The target was PTS galactitol transporter subunit IIB from Chloroflexota.

Target sequence: MYKVKIIVVCGSGVAMAMHAAFKLREALEKEKLYVHIDGTGNNELASRIGSYDMVVSNAQVTVKTDKPVFSAIPLITGVGEKELLAQIVAKVKEIQEAKNGAK

Starting binder sequence: GPLFTKKQKRELRKLLRELVREHRRKVAAVPTRVEGEMLHIRRLKKAVRELKKRGFKEKQQEVFLAILAPHLNRVIARKFDGIDNQ

Predicted complex (target, then binder):
């Protein structure tokens, strides 16, 4: 079973990223989606993004990428969180199915 | 239709300036990036409370918070990184 790899980026730093990552992991596990989630600061994203399938960020992502990018702000504020999580859950399932089903 | 009236836009610009000014003042007083990051989280949560108190709807809150967050982030970055985080 392929584990989708998510990097959570917050422009102010790693502690903010870890807070958002905790909220994200909790929600994905309720959907029985078991993923790899790491947090990072914005200044490290360019060097790390190649190892991940998806980005969740509260800052503008200036790294050139075709990977899915979602806002982390609703995870921090709770405003629009349900809709964001539904979008992320759907994308995680899509990637997982593509990686497993492309055999 | 427009998400904000002219009066609401004026009110939100004032709220934005007030939130960022207070954030800048509080961040100036803390010695570590971690403390600044915690202030950032608290500032976002305060903004949610203010928006709800003033009767803004959830979509309006989402848009304002998306505008506010980069401004708060730049305050942290300027102090601890010496960088204009655009």
């Amino acid at each position: 079973m392929y584990k989708v790899k998510i990097i959570v980026v917050c422009g102010s730093g790693v502690a903010m990223a870890m807070h958002a990552a905790f909220k994200l992991r909790e929600a994905l596990e309720k959907e029985k989606l078991y993923v790899h989630i790491d947090g990072t600061g914005n200044n490290e994203l360019a060097s790390r993004i190649g190892s991940y399938d998806m980005v969740v960020s509260n800052a503008q992502v200036t790294v050139k990428t075709d990977k899915p990018v979602f806002s982390a702000i609703p995870l921090i504020t709770g405003v629009g969180e349900k809709e964001l999580l539904a979008q992320i859950v759907a994308k995680v399932k899509e990637i997982q199915e593509a990686k497993n089903g492309a055999k | 239709g427009p998400l904000f009236t002219k009066k609401q836009k004026r009110e939100l610009r004032k709220l934005l300036r007030e939130l960022v000014r207070e954030h800048r003042r509080k961040v100036a007083a803390v010695p570590t990036r971690v403390e600044g990051e915690m202030l950032h989280i608290r500032r976002l949560k305060k903004a949610v409370r203010e928006l709800k108190k003033r009767g803004f709807k959830e979509k309006q809150q989402e848009v304002f918070l998306a505008i506010l967050a980069p401004h708060l982030n730049r305050v942290i970055a300027r102090k601890f990184d010496g960088i204009d985080n655009q």

All structures and effects described here came from computational prediction, not measurement, and real binding may differ.

The first design combined Leu65→Ile and Asn73→Tyr in helix 3 of the starting binder. Leu65 had rested against target Thr77 and Val79, and Asn73 against target Gly11. The pair was predicted to bind much more weakly, so the starting binder remained the current lead. The variant could not be placed reliably on the target. A bulky ring beside Gly11 or altered branching at binder position 65 might have spoiled the fit, but their effects could not be separated.

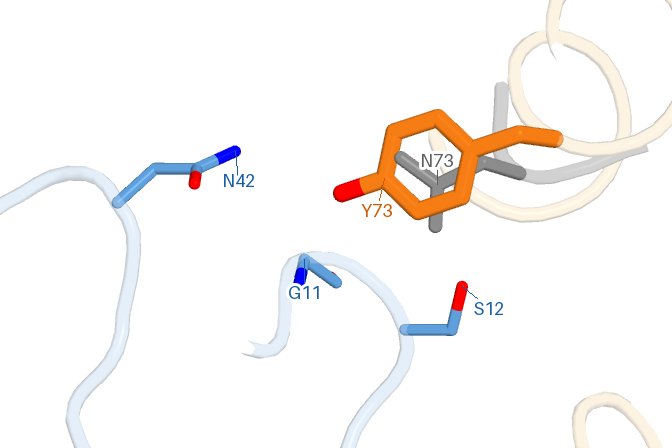
Asn73→Tyr with target Gly11, Ser12 and Asn42, showing the old side chain in gray, the new one in orange and target residues in blue. Throughout, dashed lines are the polar contacts of just the one model drawn; the discussion ignores those that don't recur across predictions.

Ile76→Arg replaced a binder side chain in helix 3 that had touched target Ser12. This design was expected to be a weaker binder and was set aside. The arginine still touched Ser12 and formed hydrogen bonds to the backbone of target Gly11 and Ser12. However, binder Arg33 lost its bond to the Ser12 backbone, and binder Glu37 lost its bond to the backbone of target Met16. The new interactions apparently came at the expense of more useful ones.

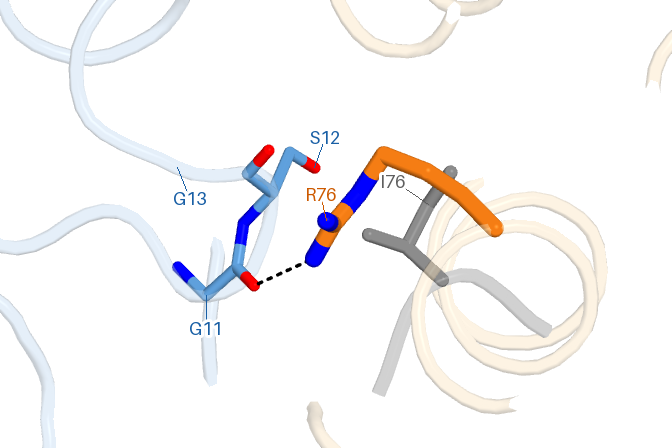
Binder Ile76→Arg with target Gly11, Ser12 and Gly13.

In binder helix 2, Val48→Tyr changed a residue that had lain against target Thr77 and Val79. Predicted binding was far weaker than for the current lead, and valine stayed. No dependable arrangement of the complex emerged. Tyrosine is much larger than valine, and the space beside these target residues may have been too shallow for its ring.

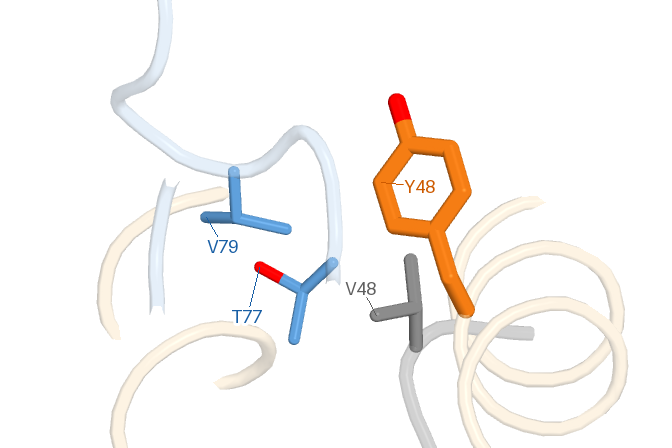
Val48→Tyr with target Thr77 and Val79.

The next design paired Leu44→Val in helix 2 with Asn73→Glu in helix 3. The leucine had contacted target Thr77, and the asparagine target Gly11. The variant was predicted to bind more weakly, and neither mutation was kept. Its position on the target was too uncertain to assign contacts. Valine may have fallen short of Thr77, or glutamate may have brought an unsatisfied charge close to the Gly11 loop, but neither could be blamed individually.

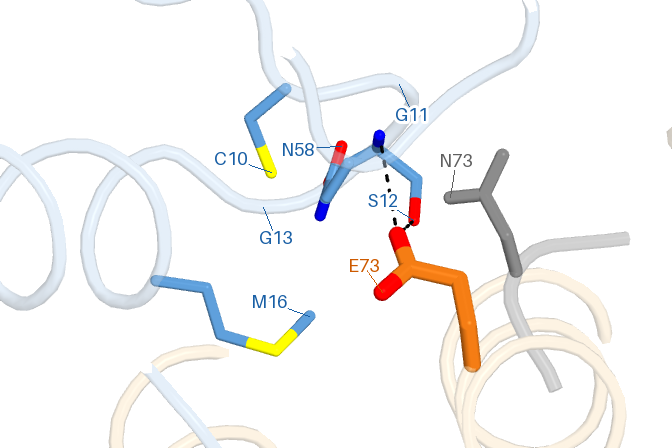
Asn73→Glu with target Cys10, Gly11, Ser12, Gly13, Met16 and Asn58.

Leu65→Phe put an aromatic ring where the binder's leucine had met target Thr77 and Val79. Expected binding was essentially unchanged, and the current lead kept its leucine. Phenylalanine preserved those contacts and also reached target Ile73, while binder His40 and Asn73 gained hydrogen bonds to target Ser12. The site seemed to have room for a larger hydrophobic group, although the added contacts brought no clear benefit.

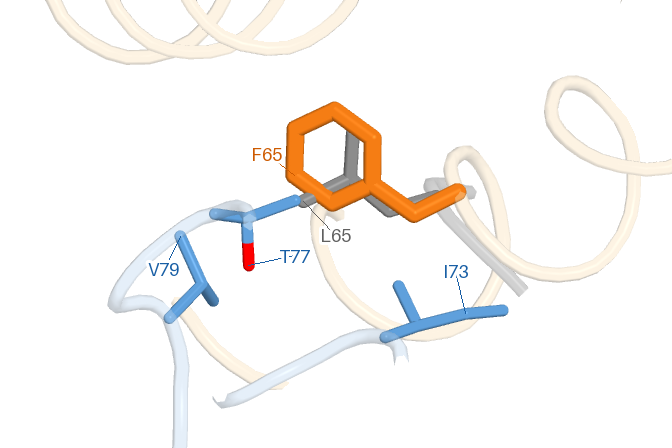
Leu65→Phe with target Ile73, Thr77 and Val79.

Glu37→Gln and Val48→Tyr were then made together in helix 2. Glu37 had nestled against target Ser12, Gly13, Ala15 and Met16, hydrogen bonding to the backbone of Ala15 and Met16, while Val48 had touched target Thr77 and Val79. The result was expected to be a much weaker binder and was dropped. The prediction gave no trustworthy binding geometry. Because Val48→Tyr had been very damaging alone, this design said little about whether glutamine could stand in for glutamate.

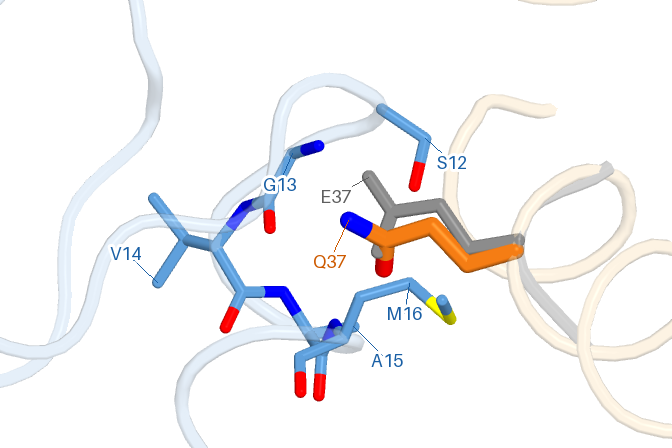
Glu37→Gln, overlaid on the current lead's pose, with target Ser12 through Met16.

Glu37→Leu, made alone, exchanged the carboxylate that had bonded to the backbone of target Ala15 and Met16 for a hydrocarbon group. This design was predicted to bind far more weakly, so glutamate was retained. No convincing complex was found. Ala15 and Met16 lay at the beginning of a target helix, where backbone NH groups typically lack partners and a negative charge is welcome. Leucine cannot accept their hydrogen bonds, so the mutation probably removed an important anchor.

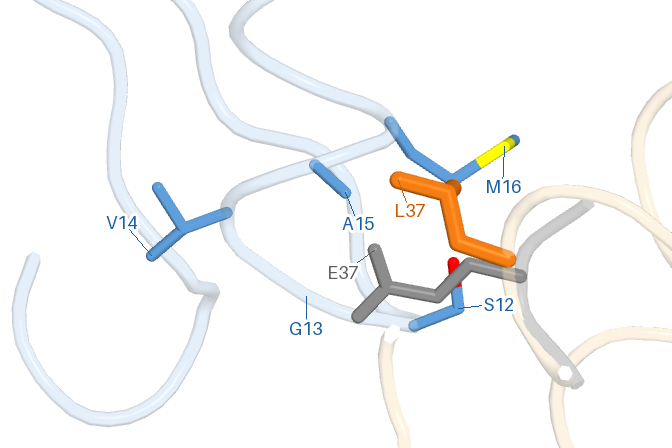
Glu37→Leu, overlaid on the current lead's pose, with target Ser12 through Met16.

Another design introduced His40→Met in helix 2 and Gln61→Met in helix 3. His40 had leaned on target Met16, whereas Gln61 had only grazed target Val79. The combination was predicted to bind more tightly and became the current lead, with both mutations carried forward. Binder Met40 maintained the contact with Met16, Met61 settled against Val79, and binder Glu58 gained a hydrogen bond to the backbone of target Gly80. Flexible, nonpolar methionines plausibly suited these hydrophobic partners better than the polar originals, though neither mutation was tested alone.

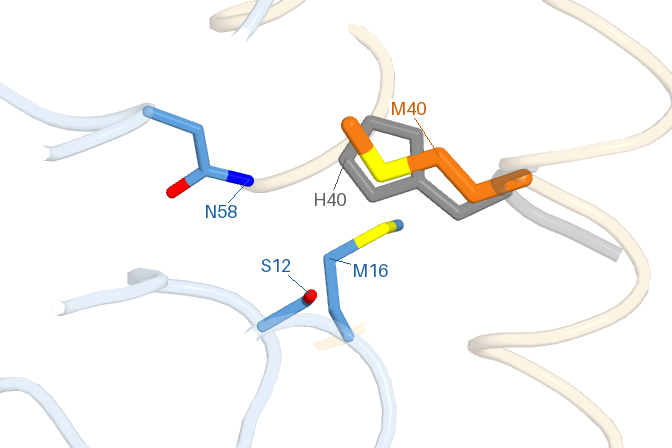
His40→Met with target Ser12, Met16 and Asn58.

On that background, Ala69→Asn enlarged a helix 3 residue that had touched target Ile73. The variant was expected to be a stronger binder, and it took over as the current lead. Asparagine kept the Ile73 contact and formed a hydrogen bond to the backbone of target Asn58. Binder Glu37 also gained a bond to the backbone of target Gly13. The larger side chain probably bridged a gap toward Asn58 that alanine had left open.

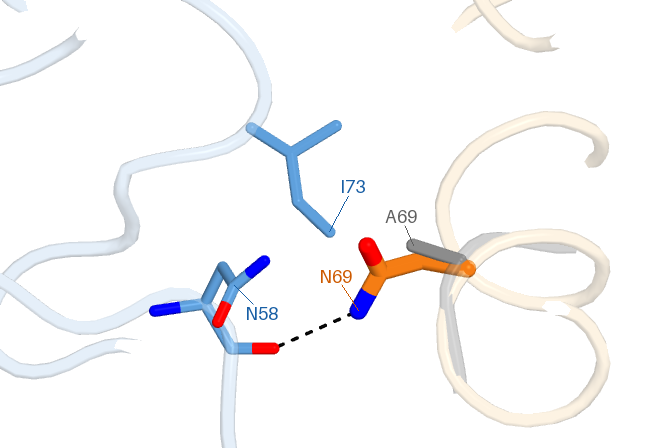
Ala69→Asn with target Asn58 and Ile73.

Phe56→Met altered a binder loop residue that had made no consistent contact with the target. Weaker binding was predicted, and phenylalanine was kept. Methionine likewise found no steady partner, yet binder Val34 lost its contact with target Ala15, and Glu37 lost its bond to the backbone of target Met16. Contacts at the mutated position did not explain the result. The ring may have helped hold the binder's own helices in place.

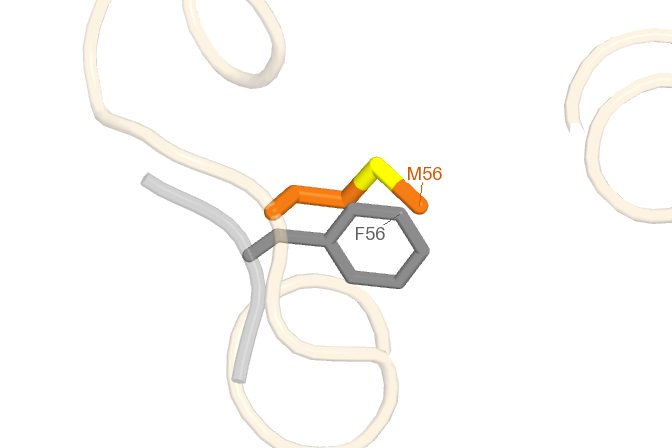
Phe56→Met, with no target residue near enough to be drawn.

Leu65→Ala shortened the helix 3 side chain that had covered target Thr77 and Val79. Compared with the current lead, this was expected to be a far weaker binder, and it was discarded. Alanine only brushed target Ile73 and Thr77. Binder Glu58 picked up a contact with target Val79 but lost its bond to Gly80. Farther away, binder Val34 parted from target Ala15, and Glu37 lost its bond to target Gly13. Since phenylalanine had been tolerated, position 65 appeared to need substantial hydrophobic bulk to keep the wider interface seated.

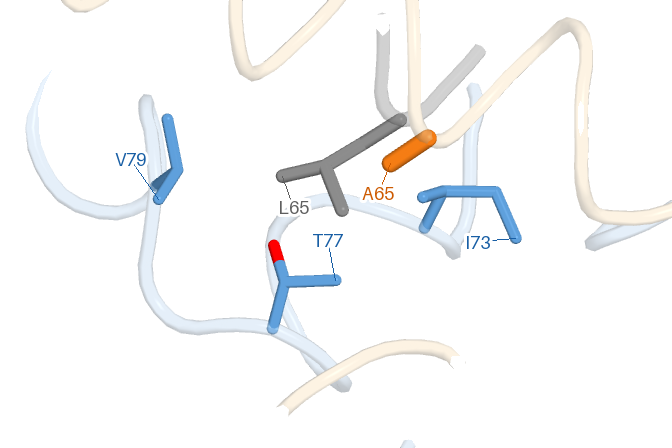
Leu65→Ala with target Ile73, Thr77 and Val79.

Ile41→Ala trimmed a helix 2 residue that had fitted among the target's Met16, His19 and Ile76. The design was predicted to bind more weakly and was not taken forward. Only a faint contact with Met16 survived, and binder Glu37 lost its hydrogen bond to the backbone of target Gly13. A methyl group was probably too small to fill the largely nonpolar space that isoleucine had occupied.

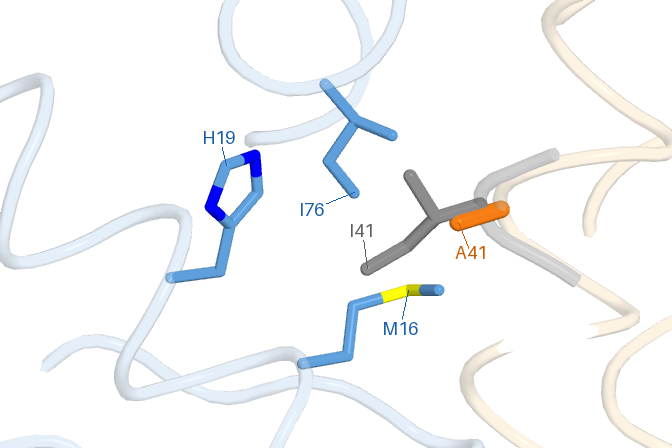
Ile41→Ala with target Met16, His19 and Ile76.

Ile76→Lys returned to the binder's own position 76, where isoleucine only skimmed target Ser12 in the current lead. The prediction was for much weaker binding, so isoleucine remained. Lysine lay against Ser12 and bonded to its backbone, while binder Arg33 lost its own bond there. The contact of binder Val34 with target Ala15 and the bond from Glu37 to target Met16 also disappeared. The resemblance to the arginine variant suggested that a long, positive side chain here competed with Arg33 and unsettled helix 2.

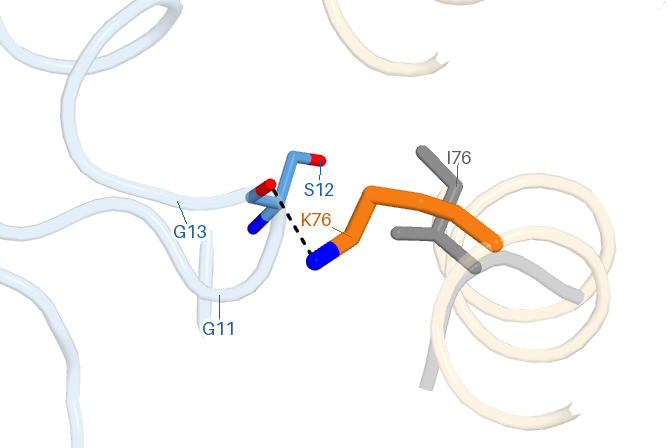
Binder Ile76→Lys with target Gly11, Ser12 and Gly13.

Glu62→Arg reversed the charge of a helix 3 residue that had touched target Val79 and Gly80 and sat near the similarly negative target Glu83. This design was predicted to bind about as tightly as the current lead, which stayed unchanged. Arginine removed the pairing of like charges and kept the Val79 contact, but it lost Gly80 and formed no salt bridge with Glu83. Either the repulsion had been mild, or its relief was offset by the lost packing.

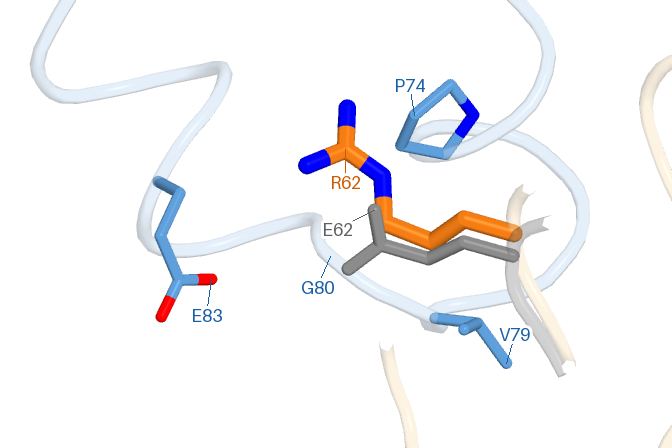
Glu62→Arg with target Pro74, Val79, Gly80 and Glu83.

Asn69→Val replaced the helix 3 asparagine that had touched target Ile73 and bonded to the backbone of target Asn58. Tighter binding was predicted, making this design the current lead. Valine gave up the hydrogen bond but fitted against both Asn58 and Ile73. Elsewhere, binder Glu37 gained a hydrogen bond to target Ser12, and binder Val48 lost contact with target Thr77. Taken together, alanine, asparagine and valine suggested that filling this space mattered more than making a polar bond. Valine may also have been easier to bury, having no amide to strip of water.

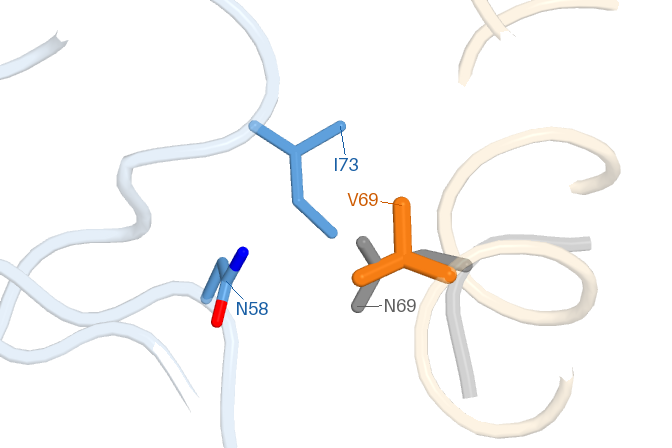
Asn69→Val with target Asn58 and Ile73.

Asn73→Leu swapped an amide in binder helix 3 for a nonpolar group of similar size. In the current lead, the asparagine had touched target Gly11 and Ser12 and made hydrogen bonds to the Ser12 backbone and to target Asn58. The variant was expected to be a much weaker binder and was not adopted. Leucine retained only the packing against Ser12. Binder Val34 and Val69 lost their respective contacts with target Ala15 and Asn58, Glu37 lost its bond to Ser12, and binder Glu58 came near the like charge of target Glu83. This site seemed to depend on a compact hydrogen-bonding side chain, which was also consistent with the designs containing tyrosine or glutamate here.

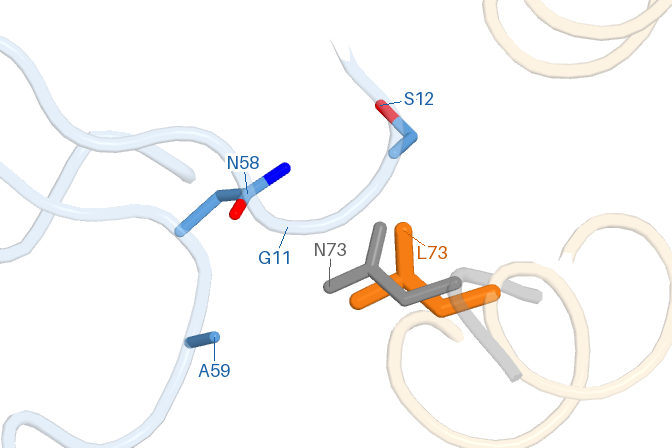
Asn73→Leu with target Gly11, Ser12, Asn58 and Ala59.

The best design overall was the one produced by Asn69→Val. It differed from the starting binder by His40→Met, Gln61→Met and Ala69→Val, and it was predicted to bind far more tightly, with a confidently modelled interface.

Final binder sequence: GPLFTKKQKRELRKLLRELVREHRRKVAAVPTRVEGEMLMIRRLKKAVRELKKRGFKEKQMEVFLAILVPHLNRVIARKFDGIDNQ

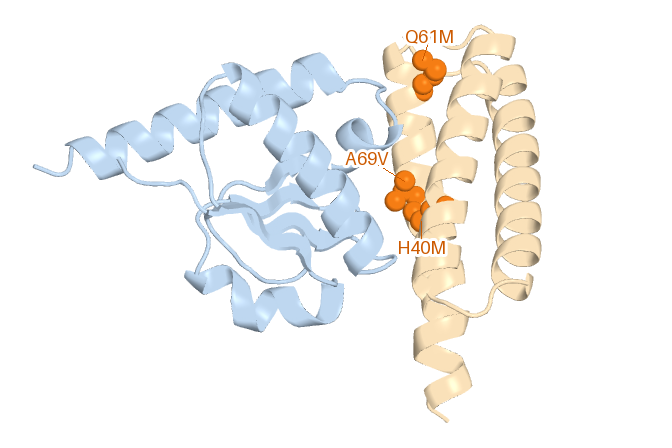
The whole final complex, with the target in pale blue, the binder in pale orange and the side chains that differ from the start as orange spheres.

The predictions favored a binder that combined precise polar contacts with well-sized hydrophobic packing. The polar contacts centered on the target's stretch from Gly11 to Met16. Binder Glu37 accepted hydrogen bonds from the backbone of Gly13, Ala15 and Met16 and also bonded to Ser12. Binder Arg33 engaged the Ser12 backbone, and the small, neutral Asn73 linked that backbone to target Asn58.

For packing, the predictions favored a sizeable nonpolar residue at binder position 41, against target Met16 and His19, and leucine or phenylalanine at 65, against target Thr77 and Val79. Compact valines suited position 48, beside target Val79, and position 69, beside target Asn58 and Ile73. Methionines at 40 and 61, facing target Met16 and Val79, were favored as a pair.

The changes to avoid, as modelled, were leucine in place of binder Glu37 or Asn73, alanine at 41 or 65, a large ring at 48, and long positive side chains at 76. Binder Phe56 was worth preserving despite lying away from the target, while reversing the charge at 62 offered no clear gain. A new hydrogen bond did not by itself signal tighter predicted binding, particularly when the existing bonds from binder Arg33 and Glu37 were lost with it.